# Interface edits in a minibinder against a DUF3892 protein

The target was a DUF3892 domain-containing protein from Cystobacterineae.

Target sequence: MVYITHIRLSAGGTTLKHITDLYWHNPQTGESGASPRANMVDWIDRGGDARVKDQQGEVKVEVVRDQPPYLRTVANGRTTDNLLSLPRF

Starting binder sequence: SDEERAAQYYSPEYLAIFERSRREYEEEMRAFLASGKGTPEQYRAARQNYRDILAFYRAMRRVARARQ

Predicted structure:
């Protein structure tokens, strides 16, 4: 399980589709790193557990099956803005 | 705050990754701005994103200095 703590957008990008890389932290191991979106999508597709945490709780990161696939956070069956609210790197 | 988030995640490896990310984004942003291919909104977004990257990176450097 990892927390996504920062996102990178392409220049000029403003939407979830423009997230190119994600910075993550594993609280069990203390390891952190940056991964391209495609690698994160593949890891989640293989059963990886990625979440965004704030003061109010945790929301799960899910793959949106578009071309190319991208990531979103979902609460109550709806996309939330938790990823786009993260600090940038 | 940026300092609190930076302190939570700080390590020398973490700082190095963010320094590289800052340099890479600046290059991409400058190429995009020079390309003429963006809308005014996209140019504003690109510049704002760089300011946000730079602000957090500077907070990390302040934490690094405080811990040395």
């Amino acid at each position: 399980m990892v927390y996504i703590t920062h996102i990178r957008l392409s220049a000029g990008g403003t939407t979830l589709k423009h997230i190119t890389d994600l910075y993550w932290h594993n609280p069990q191991t203390g390891e952190s790193g940056a991964s391209p979106r495609a690698n994160m999508v593949d890891w989640i597709d293989r059963g990886g557990d990625a979440r965004v945490k704030d003061q109010q709780g945790e929301v799960k990161v899910e793959v949106v099956r578009d071309q190319p696939p991208y990531l979103r956070t979902v609460a109550n069956g709806r996309t939330t803005d938790n990823l786009l609210s993260l600090p940038r790197f | 705050s940026d300092e609190e988030r930076a302190a939570q995640y700080y390590s020398p490896e973490y700082l190095a990754i963010f320094e590289r990310s800052r340099r890479e984004y600046e290059e991409e942003m400058r190429a995009f701005l020079a390309s003429g291919k963006g809308t005014p909104e996209q140019y504003r977004a690109a510049r704002q994103n760089y300011r946000d990257i730079l602000a957090f990176y500077r907070a990390m450097r302040r934490v690094a200095r405080a811990r040395q």

All structures and binding outcomes were predicted by computation, and none was measured.

## Around the target's Arg8 and His6

The first mutant, R5Q with E28K, came out behind the starting design in the prediction. In binder helix 2, Glu28 had formed a salt bridge with target Arg8 and a hydrogen bond to the target's Ala11 backbone, whereas Lys28 only grazed Ala11. In helix 1, Gln5 touched target Pro87 as Arg5 had. A positive charge near the target's arginine may have been unfavorable, but the edits were not separated.

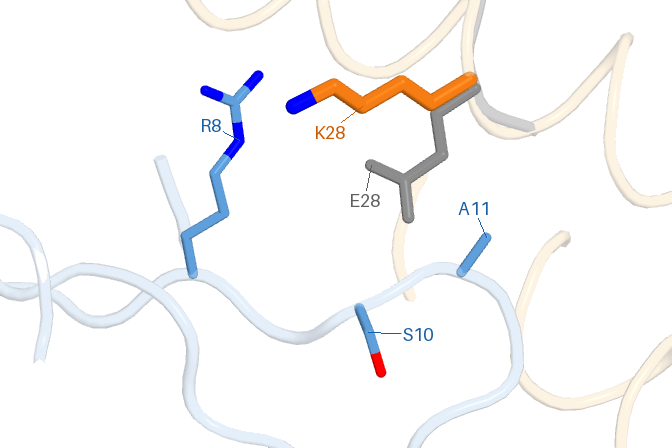
E28K beside target Arg8, Ser10 and Ala11, with the old side chain in gray, the new one in orange and target residues in blue. In every panel, a dashed line is a polar contact in that particular model; the discussion ignores those that don't recur across predictions.

Y14P with S21M, both in helix 2, finished about level with the template (the best design so far) and was not retained. Binder Pro14 kept the tyrosine's contact with target Tyr23 but not with His6. Met21 gave up the serine's hydrogen bond to the target's Phe89 backbone, bonded to target Arg8 through its own backbone, and lay against Arg8, Asp21 and Phe89. Binder Glu28 lost its salt bridge, so gains and losses may have balanced.

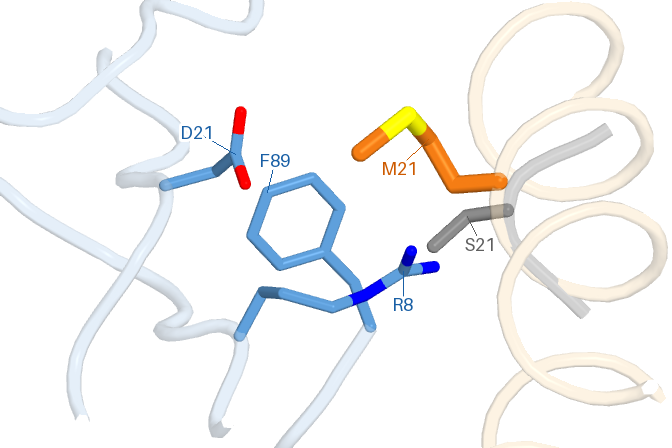
S21M with target Arg8, Asp21 and Phe89.

The prediction placed F18V with E28D behind the template. This mutant could not be positioned reliably on the target, leaving its contacts unknown. Both edits shortened helix 2 side chains, plausibly withdrawing position 18 from target His6, Tyr23 and Phe89, and position 28 from target Arg8 and Ala11.

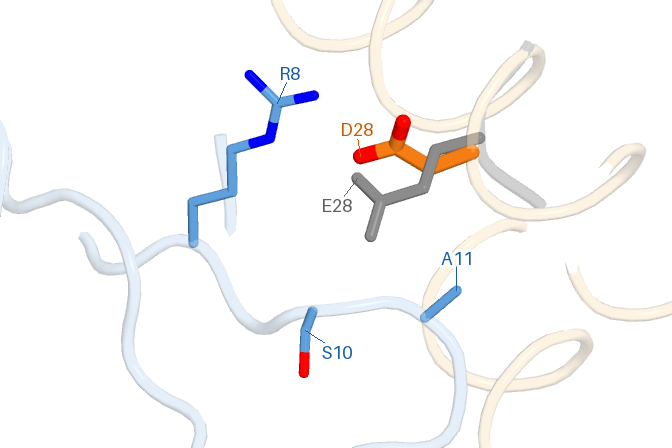
E28D with target Arg8, Ser10 and Ala11.

F56M, in helix 3, came out far ahead in the prediction and became the template. Binder Phe56 had rested on target His6, while Met56 reached both His6 and Pro87. A flexible thioether probably fitted between them better than a rigid ring. Elsewhere, binder Arg5 gained a hydrogen bond to the target's Thr5 backbone, and binder Tyr14 and Asp52 met target Ser32 and Arg88, respectively.

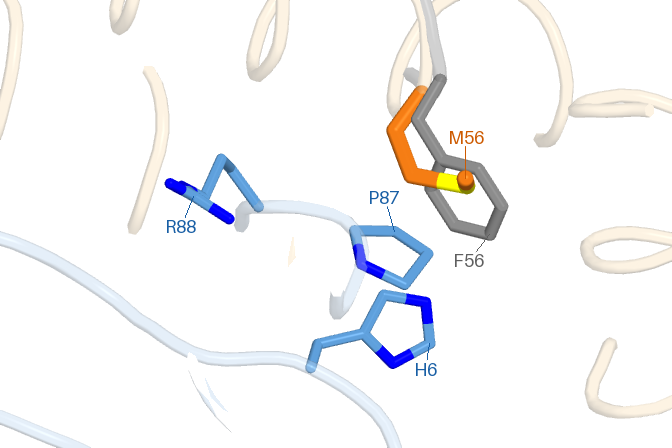
F56M with target His6, Pro87 and Arg88.

S11D with N49Q moved ahead in the prediction, and both edits were carried forward. In helix 3, Gln49 kept the asparagine's hydrogen bond to target Arg88, leaned against that residue and added a bond to the target's Leu9 backbone. The binder's loop position 11 made no stable contact before or after, suggesting, without proving, that the longer amide mattered more. Target Arg8 exchanged its salt bridge with binder Glu28 for contacts with binder Ser21 and Tyr25.

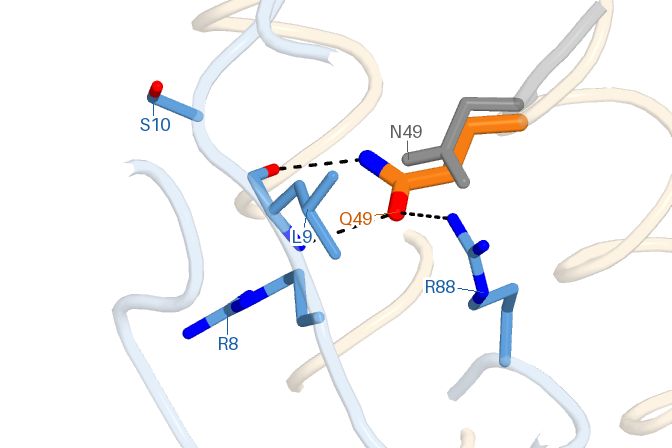
N49Q with target Arg8, Leu9, Ser10 and Arg88.

## The target's aromatic patch and Ala11 loop

With I17M and F18H in helix 2, the design fell behind the template in the prediction. Met17 kept target Tyr23 and added Phe89, but His18 held none of the phenylalanine's contacts with target His6, Tyr23 and Phe89. Binder Tyr14 also left target Ser32, and binder Glu24 lost its salt bridge to target Arg8. The smaller, more polar imidazole may have suited this aromatic patch poorly.

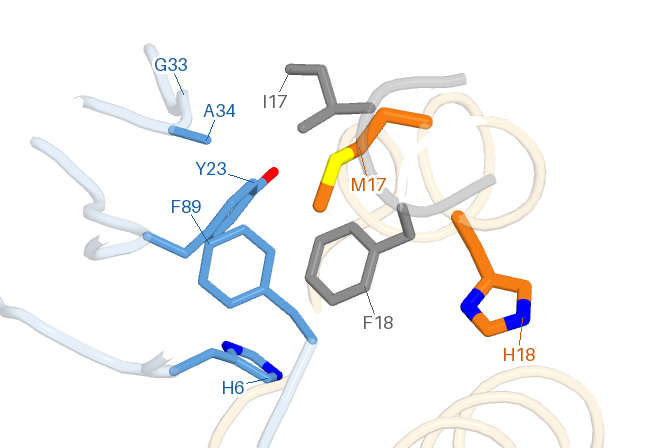
I17M and F18H with target His6, Tyr23, Gly33, Ala34 and Phe89.

A46L, in helix 3, came out far behind in the prediction. Leu46 touched target Ala11 as alanine had, but binder Phe32 lost target Gly12, binder Gln49 lost its hydrogen bond to target Arg88, and the binder's Glu24 salt bridge opened. Extra bulk against the target loop probably displaced the surrounding interface.

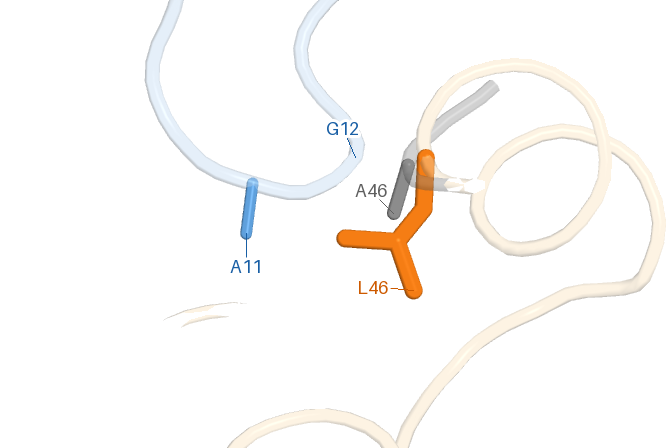
A46L with target Ala11 and Gly12.

I17F left the prediction essentially unchanged and was not adopted. The ring extended this helix 2 position from target Tyr23 to Ala34 and Phe89 as well, while binder Glu24 lost its salt bridge to target Arg8. Covering more surface brought no evident advantage.

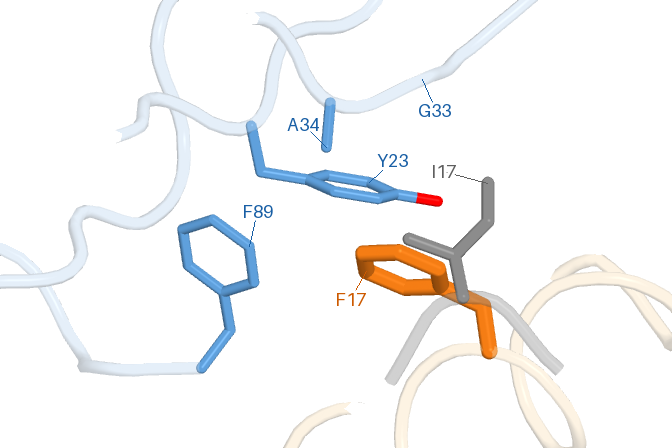
I17F with target Tyr23, Gly33, Ala34 and Phe89.

The helix 1 mutant Y9P landed far behind in the prediction. Binder Tyr9 had lain across the target's strand residues Thr5 and His25, and no dependable arrangement of the complex emerged with Pro9. Proline lacks both the aromatic ring and a backbone amide hydrogen, so it may have removed packing and disturbed the helix.

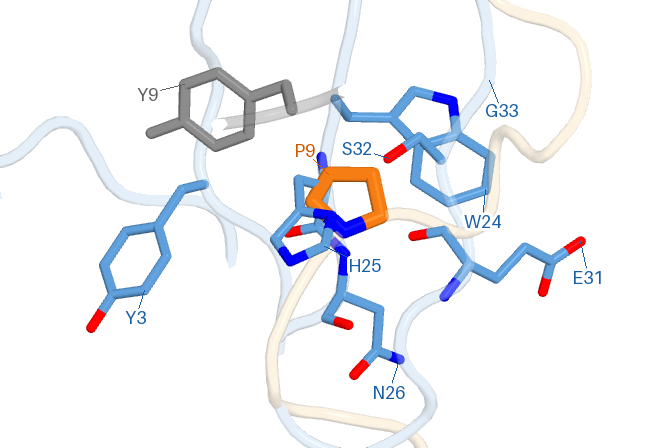
Y9P laid onto the earlier design's pose, with target Tyr3, Trp24, His25, Asn26, Glu31, Ser32 and Gly33.

A46G came out behind the template in the prediction. Without its methyl group, binder position 46 left target Ala11 and only brushed Gly12, although binder Glu28 picked up target Ser10. Glycine also tends to destabilize helices. Taken with the leucine result, this suggested a space sized for alanine.

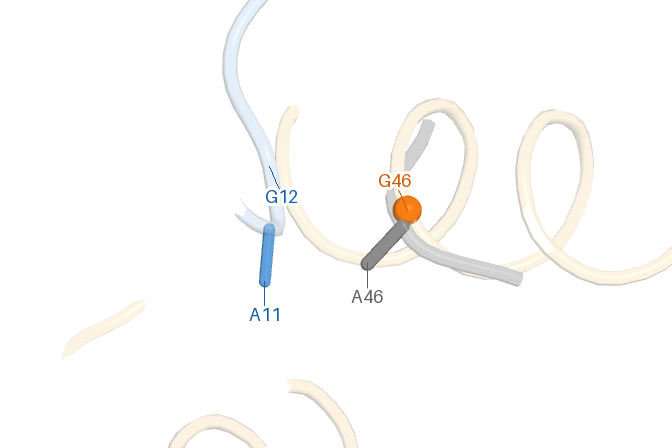
A46G with target Ala11 and Gly12.

## The target's C-terminus and its surroundings

I53F put the design far behind in the prediction. From helix 3, Ile53 had nestled against target Arg88 and Phe89. The mutant's placement was too uncertain to assign contacts, so crowding by the larger, rigid ring remained only a possible explanation.

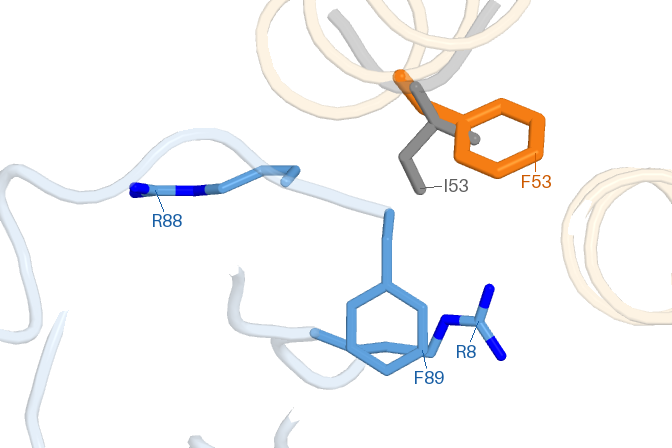
I53F with target Arg8, Arg88 and Phe89.

S21W with E24L, both in helix 2, roughly tied with the template in the prediction and was not kept. Trp21 traded the serine's side-chain hydrogen bonding for a broad contact with target Asp21, Ala34 and Phe89, and its backbone bonded to target Arg8. Leu24 lost the glutamate's salt bridge and found no lasting partner, while binder Ile17 left target Tyr23. The indole's packing may have offset these losses.

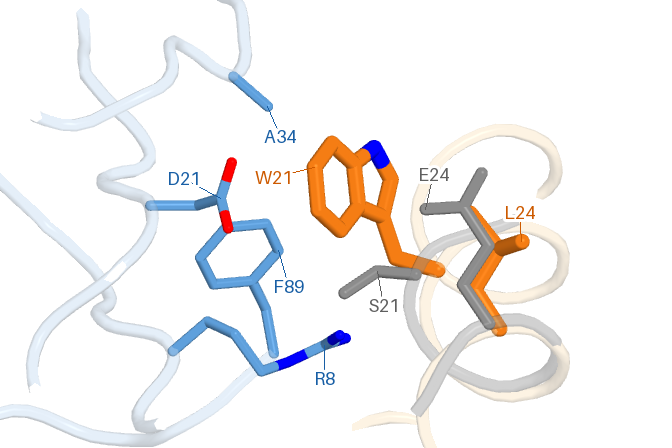
S21W and E24L with target Arg8, Asp21, Ala34 and Phe89.

The single edit F18L ended behind in the prediction. Binder Leu18 retained target Phe89 but no longer reached His6 or Tyr23. Binder Tyr14 lost its hydrogen bond to target Ser32, and binder Glu24 its salt bridge. Hydrophobicity alone therefore seemed insufficient at this helix 2 position.

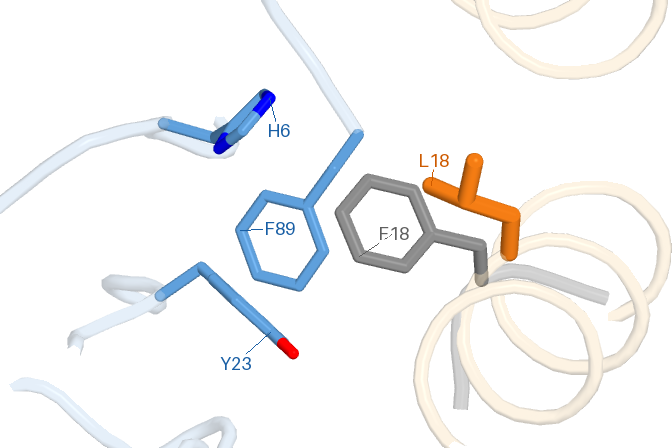
F18L with target His6, Tyr23 and Phe89.

Combining A45R and D52N in helix 3 left the design far behind in the prediction. Arg45 touched target Thr14 where alanine had touched Gly12, and Asn52 stayed against target Arg88. These contacts did not explain so large a drop, though added bulk beside the loop or lost negative charge near the target's arginine could have contributed.

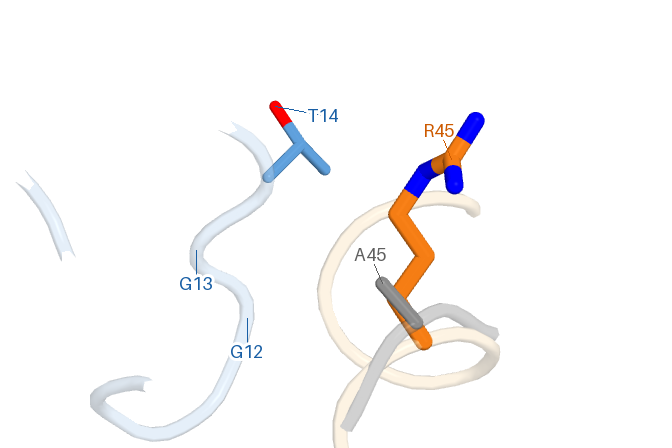
A45R with target Gly12, Gly13 and Thr14.

## From the target's Tyr23 strand to Arg88

Y14S, in helix 2, came out ahead in the prediction and entered the template. Tyr14 had covered target Tyr23, Glu31 and Ser32 and bonded to the backbone of target Gly30 and Ser32. Ser14 instead hydrogen-bonded to target Tyr23. The backbone of binder Tyr9 gained bonds to target Tyr23 and Ser32, and binder Asp11 now bonded to the Ser32 backbone. The smaller side chain apparently let the neighboring binder segment settle against the target's strands.

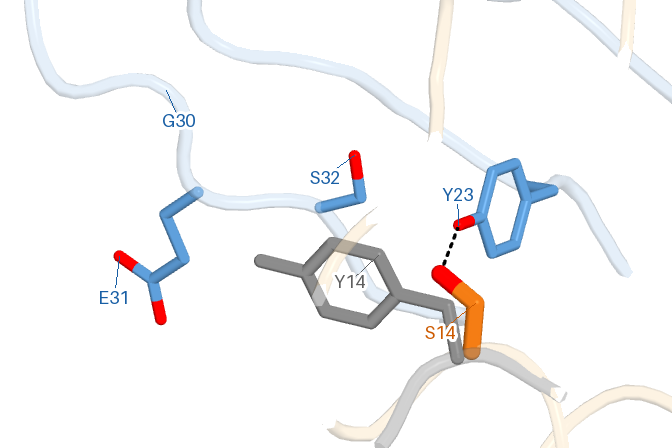
Y14S with target Tyr23, Gly30, Glu31 and Ser32.

Y9L with A46V fell far behind this template in the prediction. Leu9 still touched target Thr5 and His25, but its backbone no longer bonded to target Tyr23 and Ser32, and binder Arg5 and Asp11 also lost hydrogen bonds. Val46 remained on target Ala11. Either loosening around helix 1 or a branched side chain in the alanine's space could have been responsible.

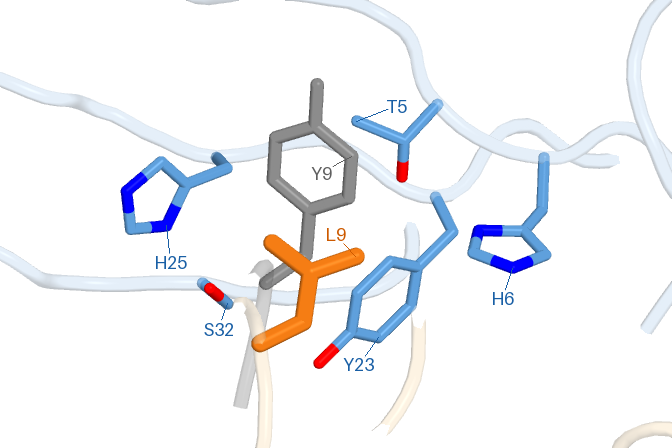
Y9L with target Thr5, His6, Tyr23, His25 and Ser32.

For R5K with F18M, the prediction was about even, and the template stayed. Lys5 kept target Pro87 but lost the arginine's contacts with Thr5 and His6. Met18 preserved the phenylalanine's contacts with target His6, Tyr23 and Phe89, suggesting that a long, flexible nonpolar chain could span the patch without being aromatic.

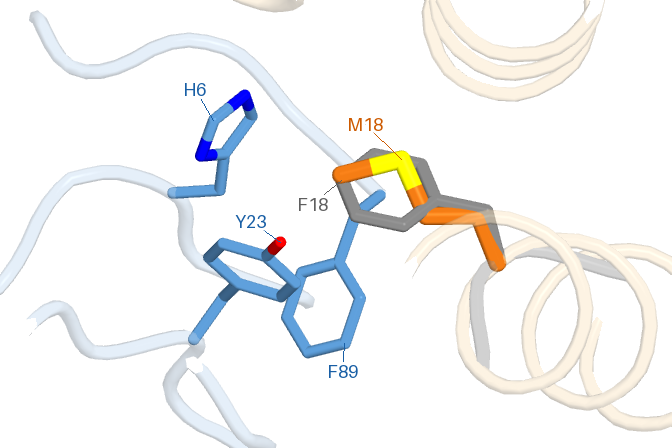
F18M with target His6, Tyr23 and Phe89.

Q49E with I53M, both in helix 3, came out behind in the prediction. Glu49 formed a salt bridge with target Arg88 but lost the hydrogen bond to the target's Leu9 backbone, consistent with a carboxylate lacking the amide's donor. Met53 kept target Arg88 and Phe89 but lost Arg8, and binder Ala46 and Asp52 parted from the target. The new charge pair seemingly did not make up for these losses.

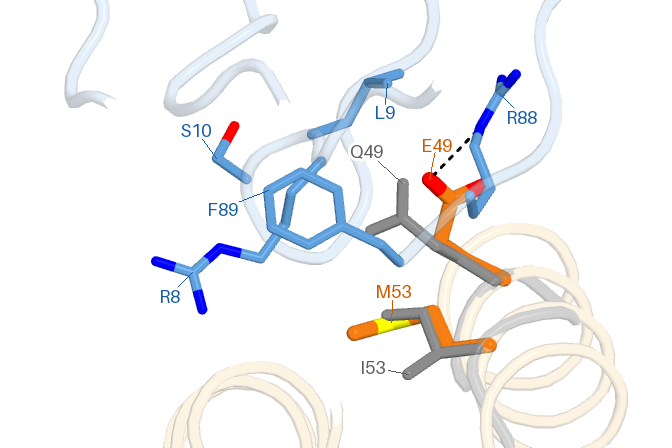
Q49E and I53M with target Arg8, Leu9, Ser10, Arg88 and Phe89.

F18L, now made on the template containing Ser14, again finished behind in the prediction. Leu18 reached target Tyr23 and Phe89 but still missed His6. Binder Ser14 and Ile17 lost target Tyr23, while binder Arg5, Ser14 and Ser21 formed new hydrogen bonds. Failure to span the patch was common to both leucine mutants and was a plausible cause.

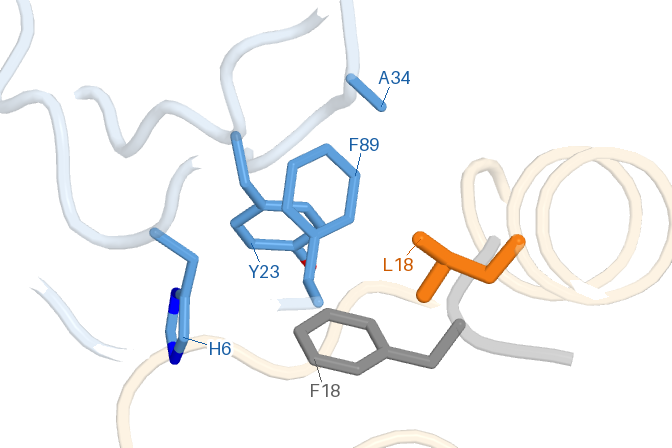
F18L with target His6, Tyr23, Ala34 and Phe89.

## The whole interface

The best design overall carried S11D, Y14S, N49Q and F56M. It came out far ahead of the starting design in the prediction, with a confidently modelled interface.

Final binder sequence: SDEERAAQYYDPESLAIFERSRREYEEEMRAFLASGKGTPEQYRAARQQYRDILAMYRAMRRVARARQ

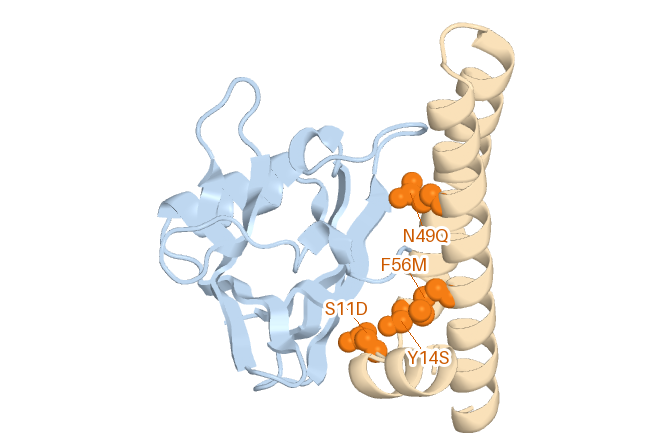
The final complex, with the target in pale blue, the binder in pale orange and side chains that differ from the start as orange spheres.

The predictions favored a closely fitted nonpolar center. Binder position 18 did best spanning target His6, Tyr23 and Phe89, as phenylalanine did and methionine also managed in a paired mutant. Methionine was preferred at binder position 56, against target His6 and Pro87, isoleucine at 53, against target Arg8, Arg88 and Phe89, and alanine at 46, against target Ala11.

Around that center, they favored binder Tyr9 on target Thr5 and His25, and a small hydroxyl side chain at position 14 for target Tyr23. Binder Gln49, introduced together with Asp11, supplied an amide linking target Leu9 and Arg88. Binder positions 17, 21 and 24 appeared more tolerant, and either salt bridge to target Arg8 could be lost without a net predicted cost.

The predictions argued against leucine at binder position 18, leucine or glycine at 46, phenylalanine at 53 and proline at 9. Valine or histidine at 18, replacement of Glu28, Y9L with A46V, A45R with D52N, and Q49E with I53M were also disfavored, although that evidence came only from paired edits.